Mutations in a nanobody designed against an acyl carrier protein

The target was an acyl carrier protein from Streptomyces: MTDDLTSPLPVMAPDAALAILTDREAGTDAELMRGAALVHLTALVRQGLELDATEDVPADVPVDQLGVDSLLALEIGDHVFDATGAVLTVEDVARRPTLGGLAALIVADLRKQRPT

The starting nanobody, numbered sequentially along its chain, was: QVQLVESGGGLVQPGGSLRLSCAASGFTFSDYIMTWVRQAPGKGPEWIADIWDDGSRPRDDSTKGRFTISRDNAKNTLYLQMTSLKPEDTALYYCTAADPKRTLSKGGYDYRGPGTQVTVSS

Predicted structure:
Amino acid sequence: MTDDLTSPLPVMAPDAALAILTDREAGTDAELMRGAALVHLTALVRQGLELDATEDVPADVPVDQLGVDSLLALEIGDHVFDATGAVLTVEDVARRPTLGGLAALIVADLRKQRPT
Amino acid sequence: QVQLVESGGGLVQPGGSLRLSCAASGFTFSDYIMTWVRQAPGKGPEWIADIWDDGSRPRDDSTKGRFTISRDNAKNTLYLQMTSLKPEDTALYYCTAADPKRTLSKGGYDYRGPGTQVTVSS
């Protein structure tokens, strides 16, 4: 079984995703940033839930239904901050977002931090 | 003065039931997300259940439906109803409170109680 045929592929490698999220250049495309944020979040969830490569991490399911509890959300928020500088709050997780929704919140926060 | 004080723990036989309480004071209880956490000797903390400020509860499969979290905002009290208790449920159970606006990178709670011991043994 090849990686390409049996599981959702990330849009990009995790290192490439972090490079996009940490790039402070003006004009970075928001959809590209959202894709990168989703790759980053998916890796964190897969690691925190000890999922193997064959297990799905759907971006459109509320994170609590994926098994993300408050302790894992804490770890995710800490790792997101350490890696990218984006700040997530307890409320951001308490609203039961999807990973796609969390990715959008990350991008919105990173874009607020940039000079205009 | 903020306080969270758990009670209702004790020694119980396998298959038994307990109701844990967490009495809160010194903050606006209804504005906070409340959580039950347990920690067995020599192990890391284990999330049991949240009850969020909108009354919603994340799905919890770790207990397979044996534990139910609830809150009574009029009494400033959080509850954990535990049923079908097993020896592996033996732990210190404590509650935490977090402001929804709290930054996750600063840690997951503003306040924590000292806990109440639950021991499930024949």

All structures and outcomes described here were predicted, and none came from a measurement.

Candidate 1. Asparagine in place of Pro58, in the nanobody's CDR2 loop, was predicted to destabilize the complex relative to its parent, the starting design. The proline had only grazed the target's Asp64. The mutant could not be placed reliably on the target, so its contacts offered no explanation, and the parent was kept.

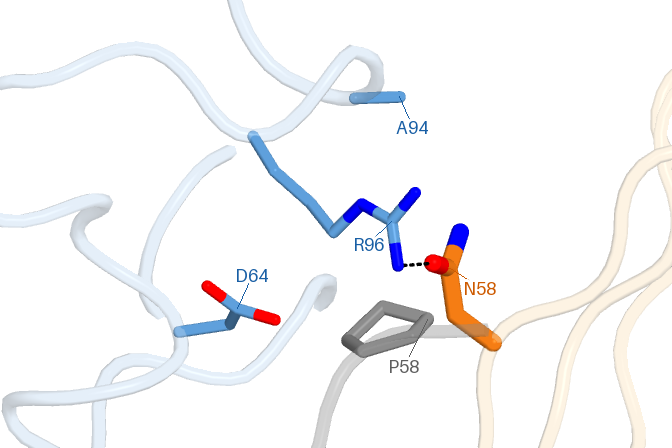
Asparagine (orange) in place of Pro58 (gray), with target residues Asp64, Ala94 and Arg96 in blue. Throughout, dashed lines are the polar contacts of just the one model drawn; a bond that most other predictions lack is treated as absent in the text.

Candidate 2. Leucine in place of Ile33, in CDR1, left predicted stability about the same and was not adopted. Isoleucine had packed against the target's Val90, whereas leucine hardly reached it, and the salt bridge from the binder's Lys101 to the target's Glu91 disappeared. That bridge therefore seemed to contribute little.

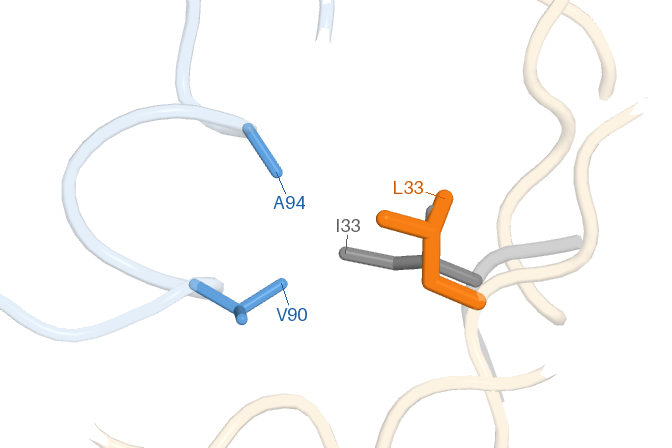
Leucine in place of Ile33, with the target's Val90 and Ala94.

Candidate 3. With phenylalanine in place of Ser105, in CDR3, the complex was predicted to be destabilized. The small serine had rested against the target's Phe81. Two aromatic rings can pack well together, but no dependable binding arrangement emerged, perhaps because the site did not suit a bulky nonpolar group.

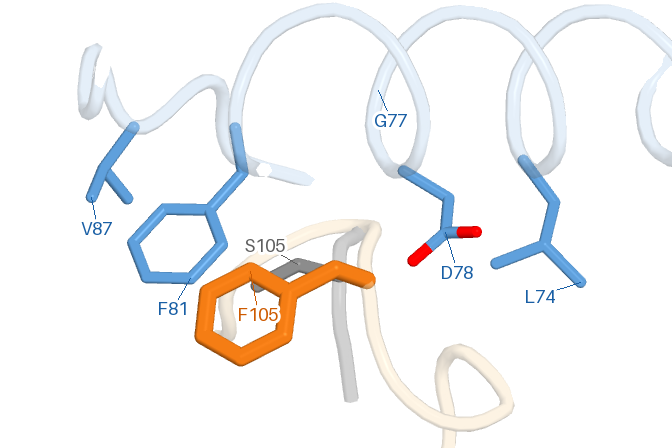
Phenylalanine in place of Ser105, with the target's Leu74, Gly77, Asp78, Phe81 and Val87.

Candidate 4. Isoleucine in place of Pro58 made no appreciable difference to predicted stability. Proline's faint contact with the target's Asp64 gave way to packing against its Arg95 and Arg96. Nonpolar side chains can lie along arginine's carbon stem, but the new contacts brought no net benefit, and proline stayed.

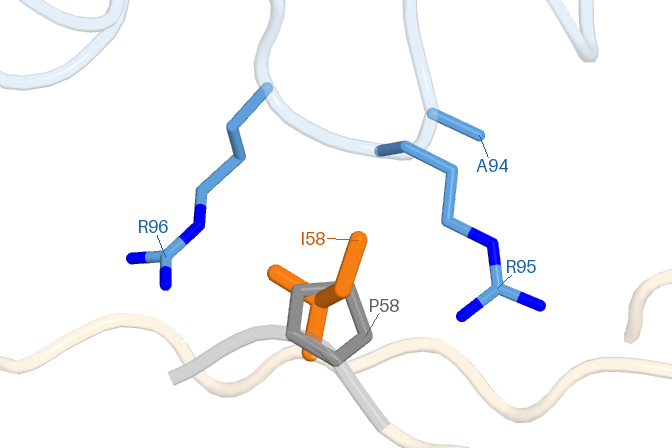
Isoleucine in place of Pro58, with the parent superimposed on the new pose and the target's Ala94, Arg95 and Arg96 shown.

Candidate 5. Arginine in place of Lys106, in CDR3, was predicted to destabilize the complex. Lysine had made no consistent contact with the target, and the mutation preserved the positive charge, yet the nanobody's placement became uncertain. The contacts did not explain why.

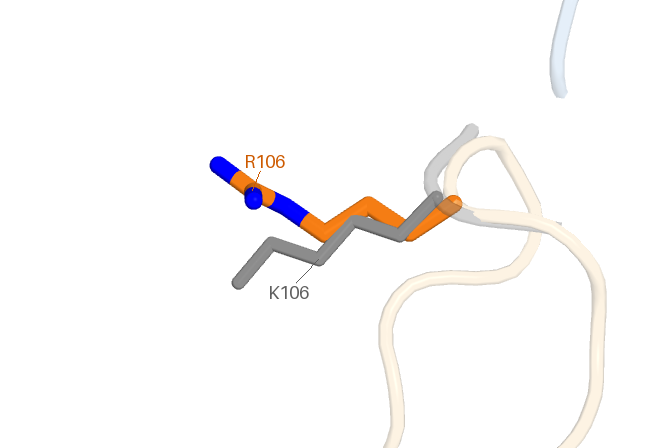
Arginine in place of Lys106, with no target residue near enough to draw.

Candidate 6. The prediction for leucine in place of Ser105 was a destabilized complex. Serine had sat against the target's Phe81, but no trustworthy contacts could be assigned to leucine. As with phenylalanine, added bulk or the loss of the hydroxyl may have been responsible.

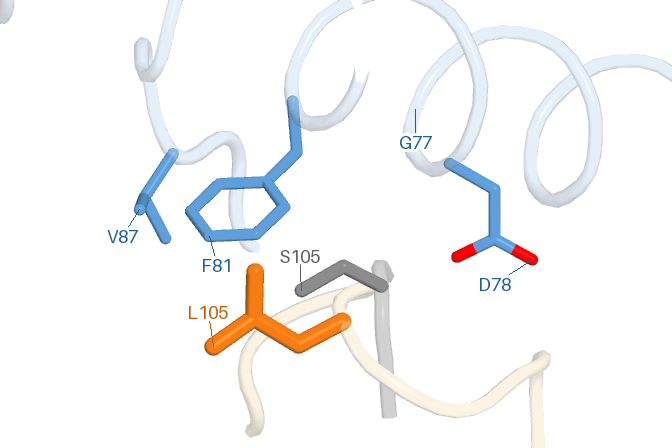
Leucine in place of Ser105, shown with Gly77, Asp78, Phe81 and Val87 of the target.

Candidate 7. Putting arginine in place of Gly107, in CDR3, was predicted to destabilize the complex. Glycine had just brushed the target's Leu74, and the mutant had no well-defined position on the target. Glycine takes little room and allows unusual backbone angles, either of which the loop may have needed.

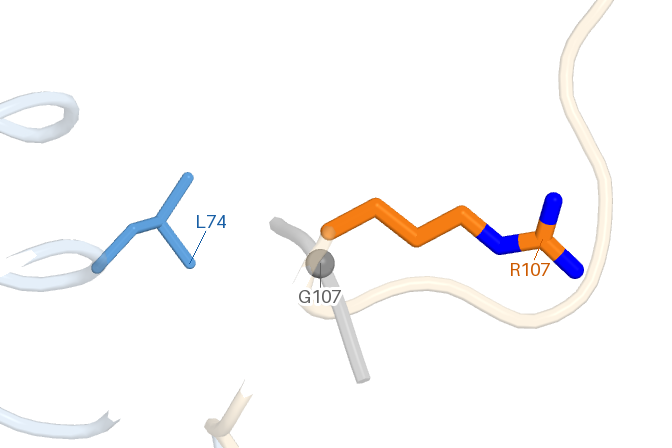
Arginine in place of Gly107, with the target's Leu74.

Candidate 8. Valine in place of Ser105 destabilized the predicted complex. Serine's packing on the target's Phe81 gave way to a model too uncertain to interpret. Valine is only modestly larger, which suggested that the position had little spare room or depended on serine's polarity.

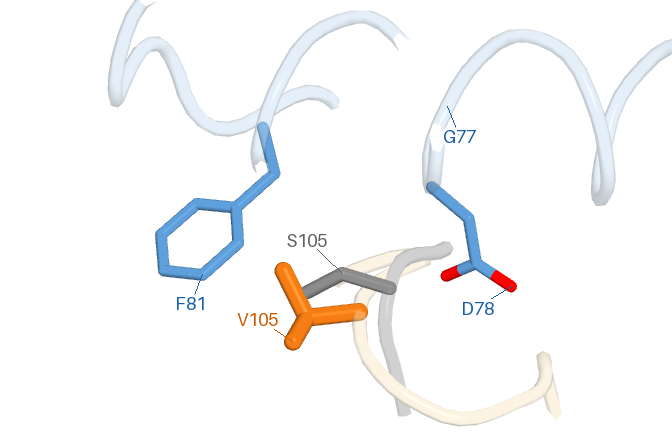
Valine in place of Ser105, with the target's Gly77, Asp78 and Phe81.

Candidate 9. Methionine in place of Gly107 was predicted to destabilize the complex. Glycine had lightly touched the target's Leu74, a plausible partner for methionine, but no convincing pose resulted. Since charged and nonpolar replacements had both fared worse, glycine's size or flexibility seemed the likely requirement.

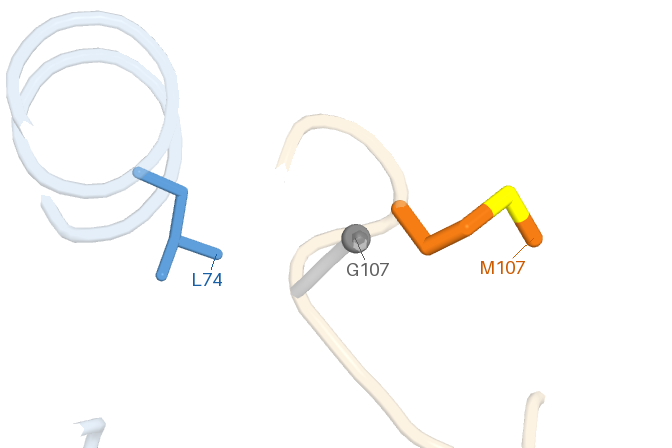
Methionine in place of Gly107, shown with Leu74 of the target.

Candidate 10. With glutamate in place of Asp99, in CDR3, predicted stability was essentially unchanged. Both acids made only glancing contact with the target's Val90. The longer side chain kept the charge and found no new partner, and the parent was retained.

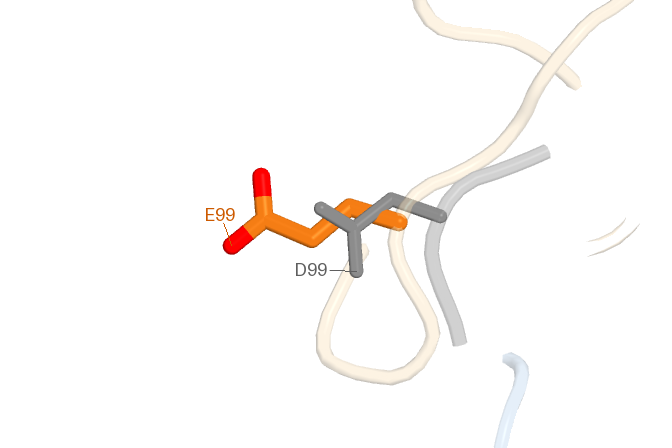
Glutamate in place of Asp99, with no target residue close enough to show.

Candidate 11. Histidine in place of Thr35, in CDR1, was predicted neither to stabilize nor to destabilize the complex appreciably. Neither residue engaged the target consistently, which probably explained why the ring was tolerated. It was not carried forward.

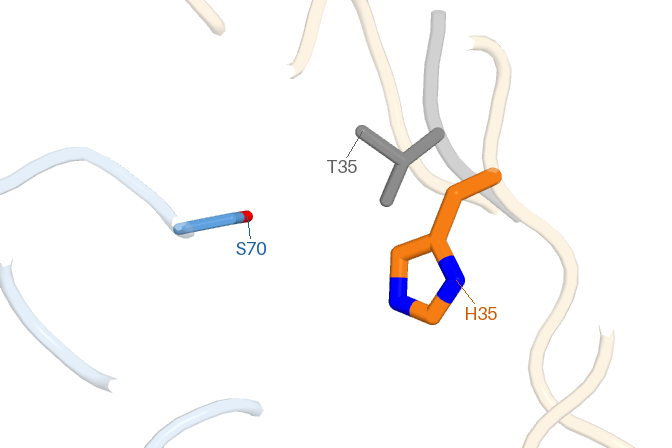
Histidine in place of Thr35, with the target's Ser70.

Candidate 12. Proline in place of Trp52, in CDR2, was predicted to destabilize the complex. Tryptophan had lain against the target's Val93 and Ala94, and without it the nanobody could not be positioned with confidence. Loss of the broad indole surface was a likely cause, although proline may also have strained the loop.

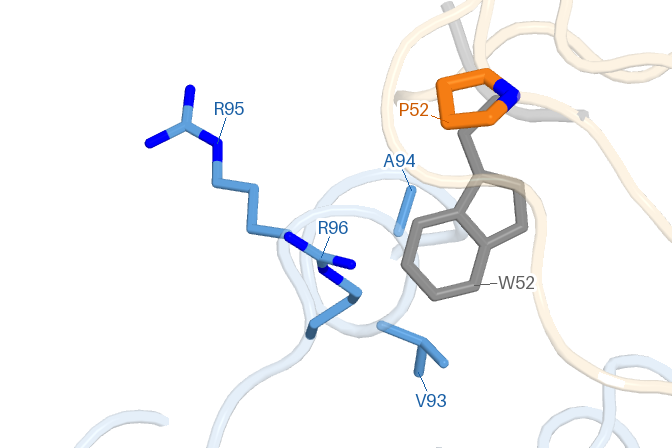
Proline in place of Trp52, superimposed on the parent's pose, with the target's Val93, Ala94, Arg95 and Arg96.

Candidate 13. Phenylalanine in place of Ile33 was predicted to stabilize the complex greatly. It kept isoleucine's packing against the target's Val90 and also reached Ala94, one helical turn along. The ring apparently spanned a nonpolar patch that the smaller isoleucine and leucine could not cover. This candidate became the parent.

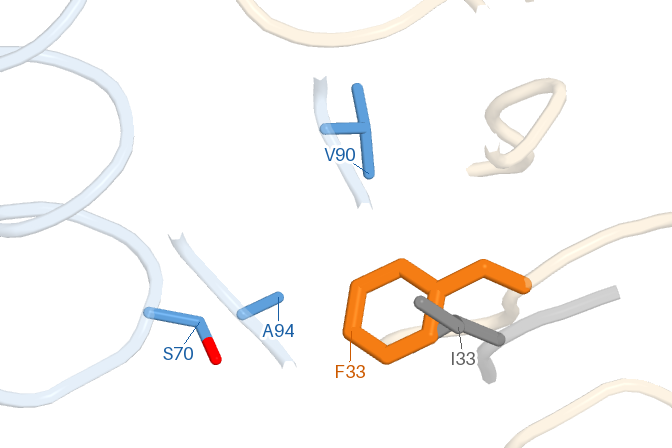
Phenylalanine in place of Ile33, with the target's Ser70, Val90 and Ala94.

Candidate 14. In the new parent, aspartate in place of Trp52 was predicted to destabilize the complex severely. Here tryptophan had packed against the target's Glu91, Ala94 and Arg95, while the mutant yielded no reliable pose. Together with the proline result, this pointed to a need for a large packing surface. Repulsion from Glu91 may have added to the cost.

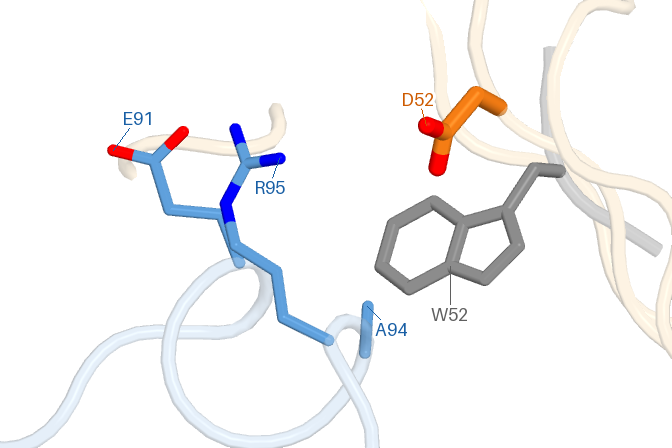
Aspartate in place of Trp52, with the target's Glu91, Ala94 and Arg95.

Candidate 15. Asparagine in place of Pro58, this time alongside Phe33, was predicted to stabilize the complex by a large margin. In this parent, proline had packed against the target's Arg96. Asparagine preserved that contact, and its amide added a hydrogen bond to the backbone of the target's Ala94. The same mutation had been unfavorable in candidate 1, so its benefit depended on Phe33, which may have seated CDR2 where the bond could form. The double mutant became the parent.

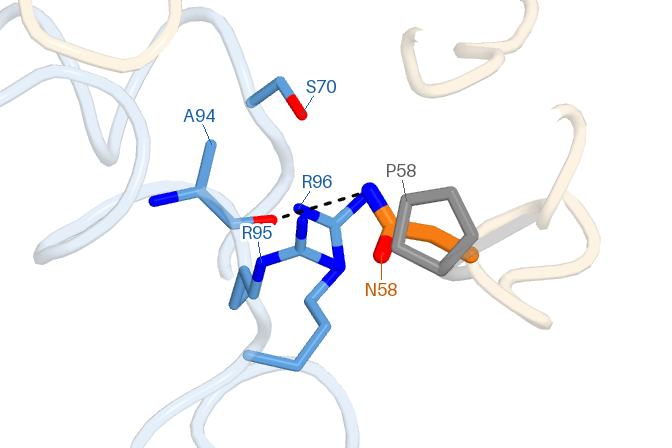
Asparagine in place of Pro58, with the target's Ser70, Ala94, Arg95 and Arg96.

Candidate 16. Arginine in place of Lys106, now in the double mutant, was predicted to destabilize the complex. Both side chains merely skimmed the target's Asp78. Elsewhere, the binder's Pro45 gained packing on the target's Leu71, and the backbone of the binder's Gly107 formed a hydrogen bond to Asp78. However, the binder's Phe33 and Pro100 lost their packing on the target's Val90 and Glu91, respectively. Arginine, unfavorable in both parents, may have acted indirectly by shifting the nanobody away from more valuable contacts. Lysine stayed.

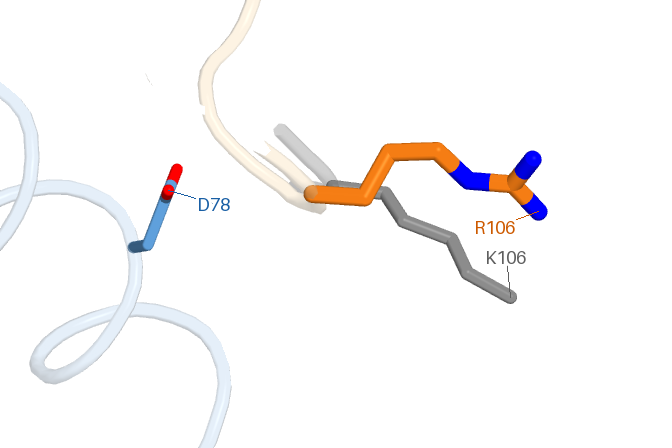
Arginine in place of Lys106, with the target's Asp78.

Candidate 17. For tyrosine in place of Leu104, in CDR3, the prediction was a strongly destabilized complex. Leucine had nestled among the target's Leu74, Gly77, Leu88, Thr89, Val90 and Val93. Tyrosine kept the main-chain hydrogen bond with Leu88 and added a bond to the backbone of Leu74, but packed only against Leu74, Gly77 and Asp78. Although the binder's Ser56 gained a hydrogen bond to the target's Arg95, the binder's Phe33, Pro100 and Ser105 lost their packing on the target's Val90, Glu91 and Phe81, respectively. The longer, polar-tipped ring probably fitted the hydrophobic hollow poorly and disturbed the surrounding interface. The parent was kept.

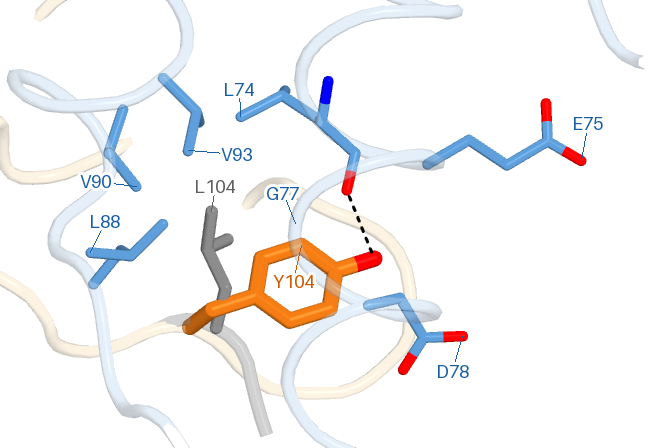
Tyrosine in place of Leu104, with target residues including Leu74, Gly77, Asp78, Leu88, Val90 and Val93.

The best design overall was candidate 15, with phenylalanine in place of Ile33 and asparagine in place of Pro58. Its interface was modelled with confidence, and its complex was predicted to be far more stable than that of the starting design.

Its sequence was: QVQLVESGGGLVQPGGSLRLSCAASGFTFSDYFMTWVRQAPGKGPEWIADIWDDGSRNRDDSTKGRFTISRDNAKNTLYLQMTSLKPEDTALYYCTAADPKRTLSKGGYDYRGPGTQVTVSS

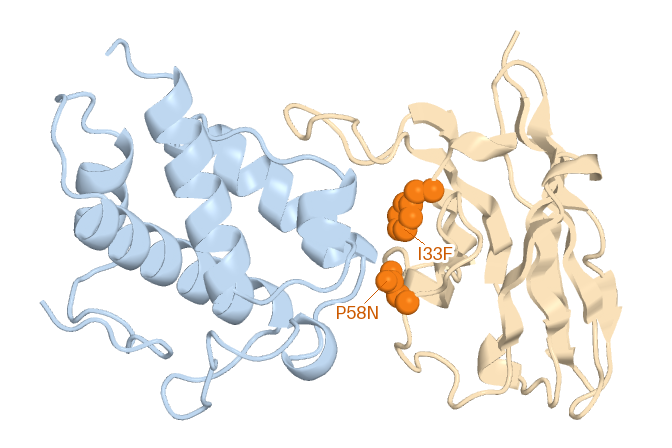
The whole final complex, with the target pale blue, the nanobody pale orange and its Phe33 and Asn58 side chains as orange spheres.

The predictions favored a binder built around the target's nonpolar surface at Val90. In CDR3, this meant an aliphatic leucine at 104 in the hollow between the target's Leu74 and Val93, with main-chain hydrogen bonds from the binder's Pro100, Arg102 and Leu104 to the target's Glu91, Val90 and Leu88, respectively. Aromatic side chains were preferred beside it: phenylalanine at 33 across the target's Val90 and Ala94, and tryptophan at 52 against its Glu91, Ala94 and Arg95.

Around that core, the predictions favored a hydrogen-bonding asparagine at 58, provided Phe33 was present. In the final model, the binder's Asp50 and Asp60 also formed salt bridges with the target's Arg96, and framework residues Val37 and Trp47 covered the target's Leu71, although none of these four positions was varied. The predictions disfavored larger nonpolar residues at 105, long side chains at 107, arginine at 106, tyrosine at 104 and small replacements for Trp52. New hydrogen bonds did not make up for lost packing around the target's Val90.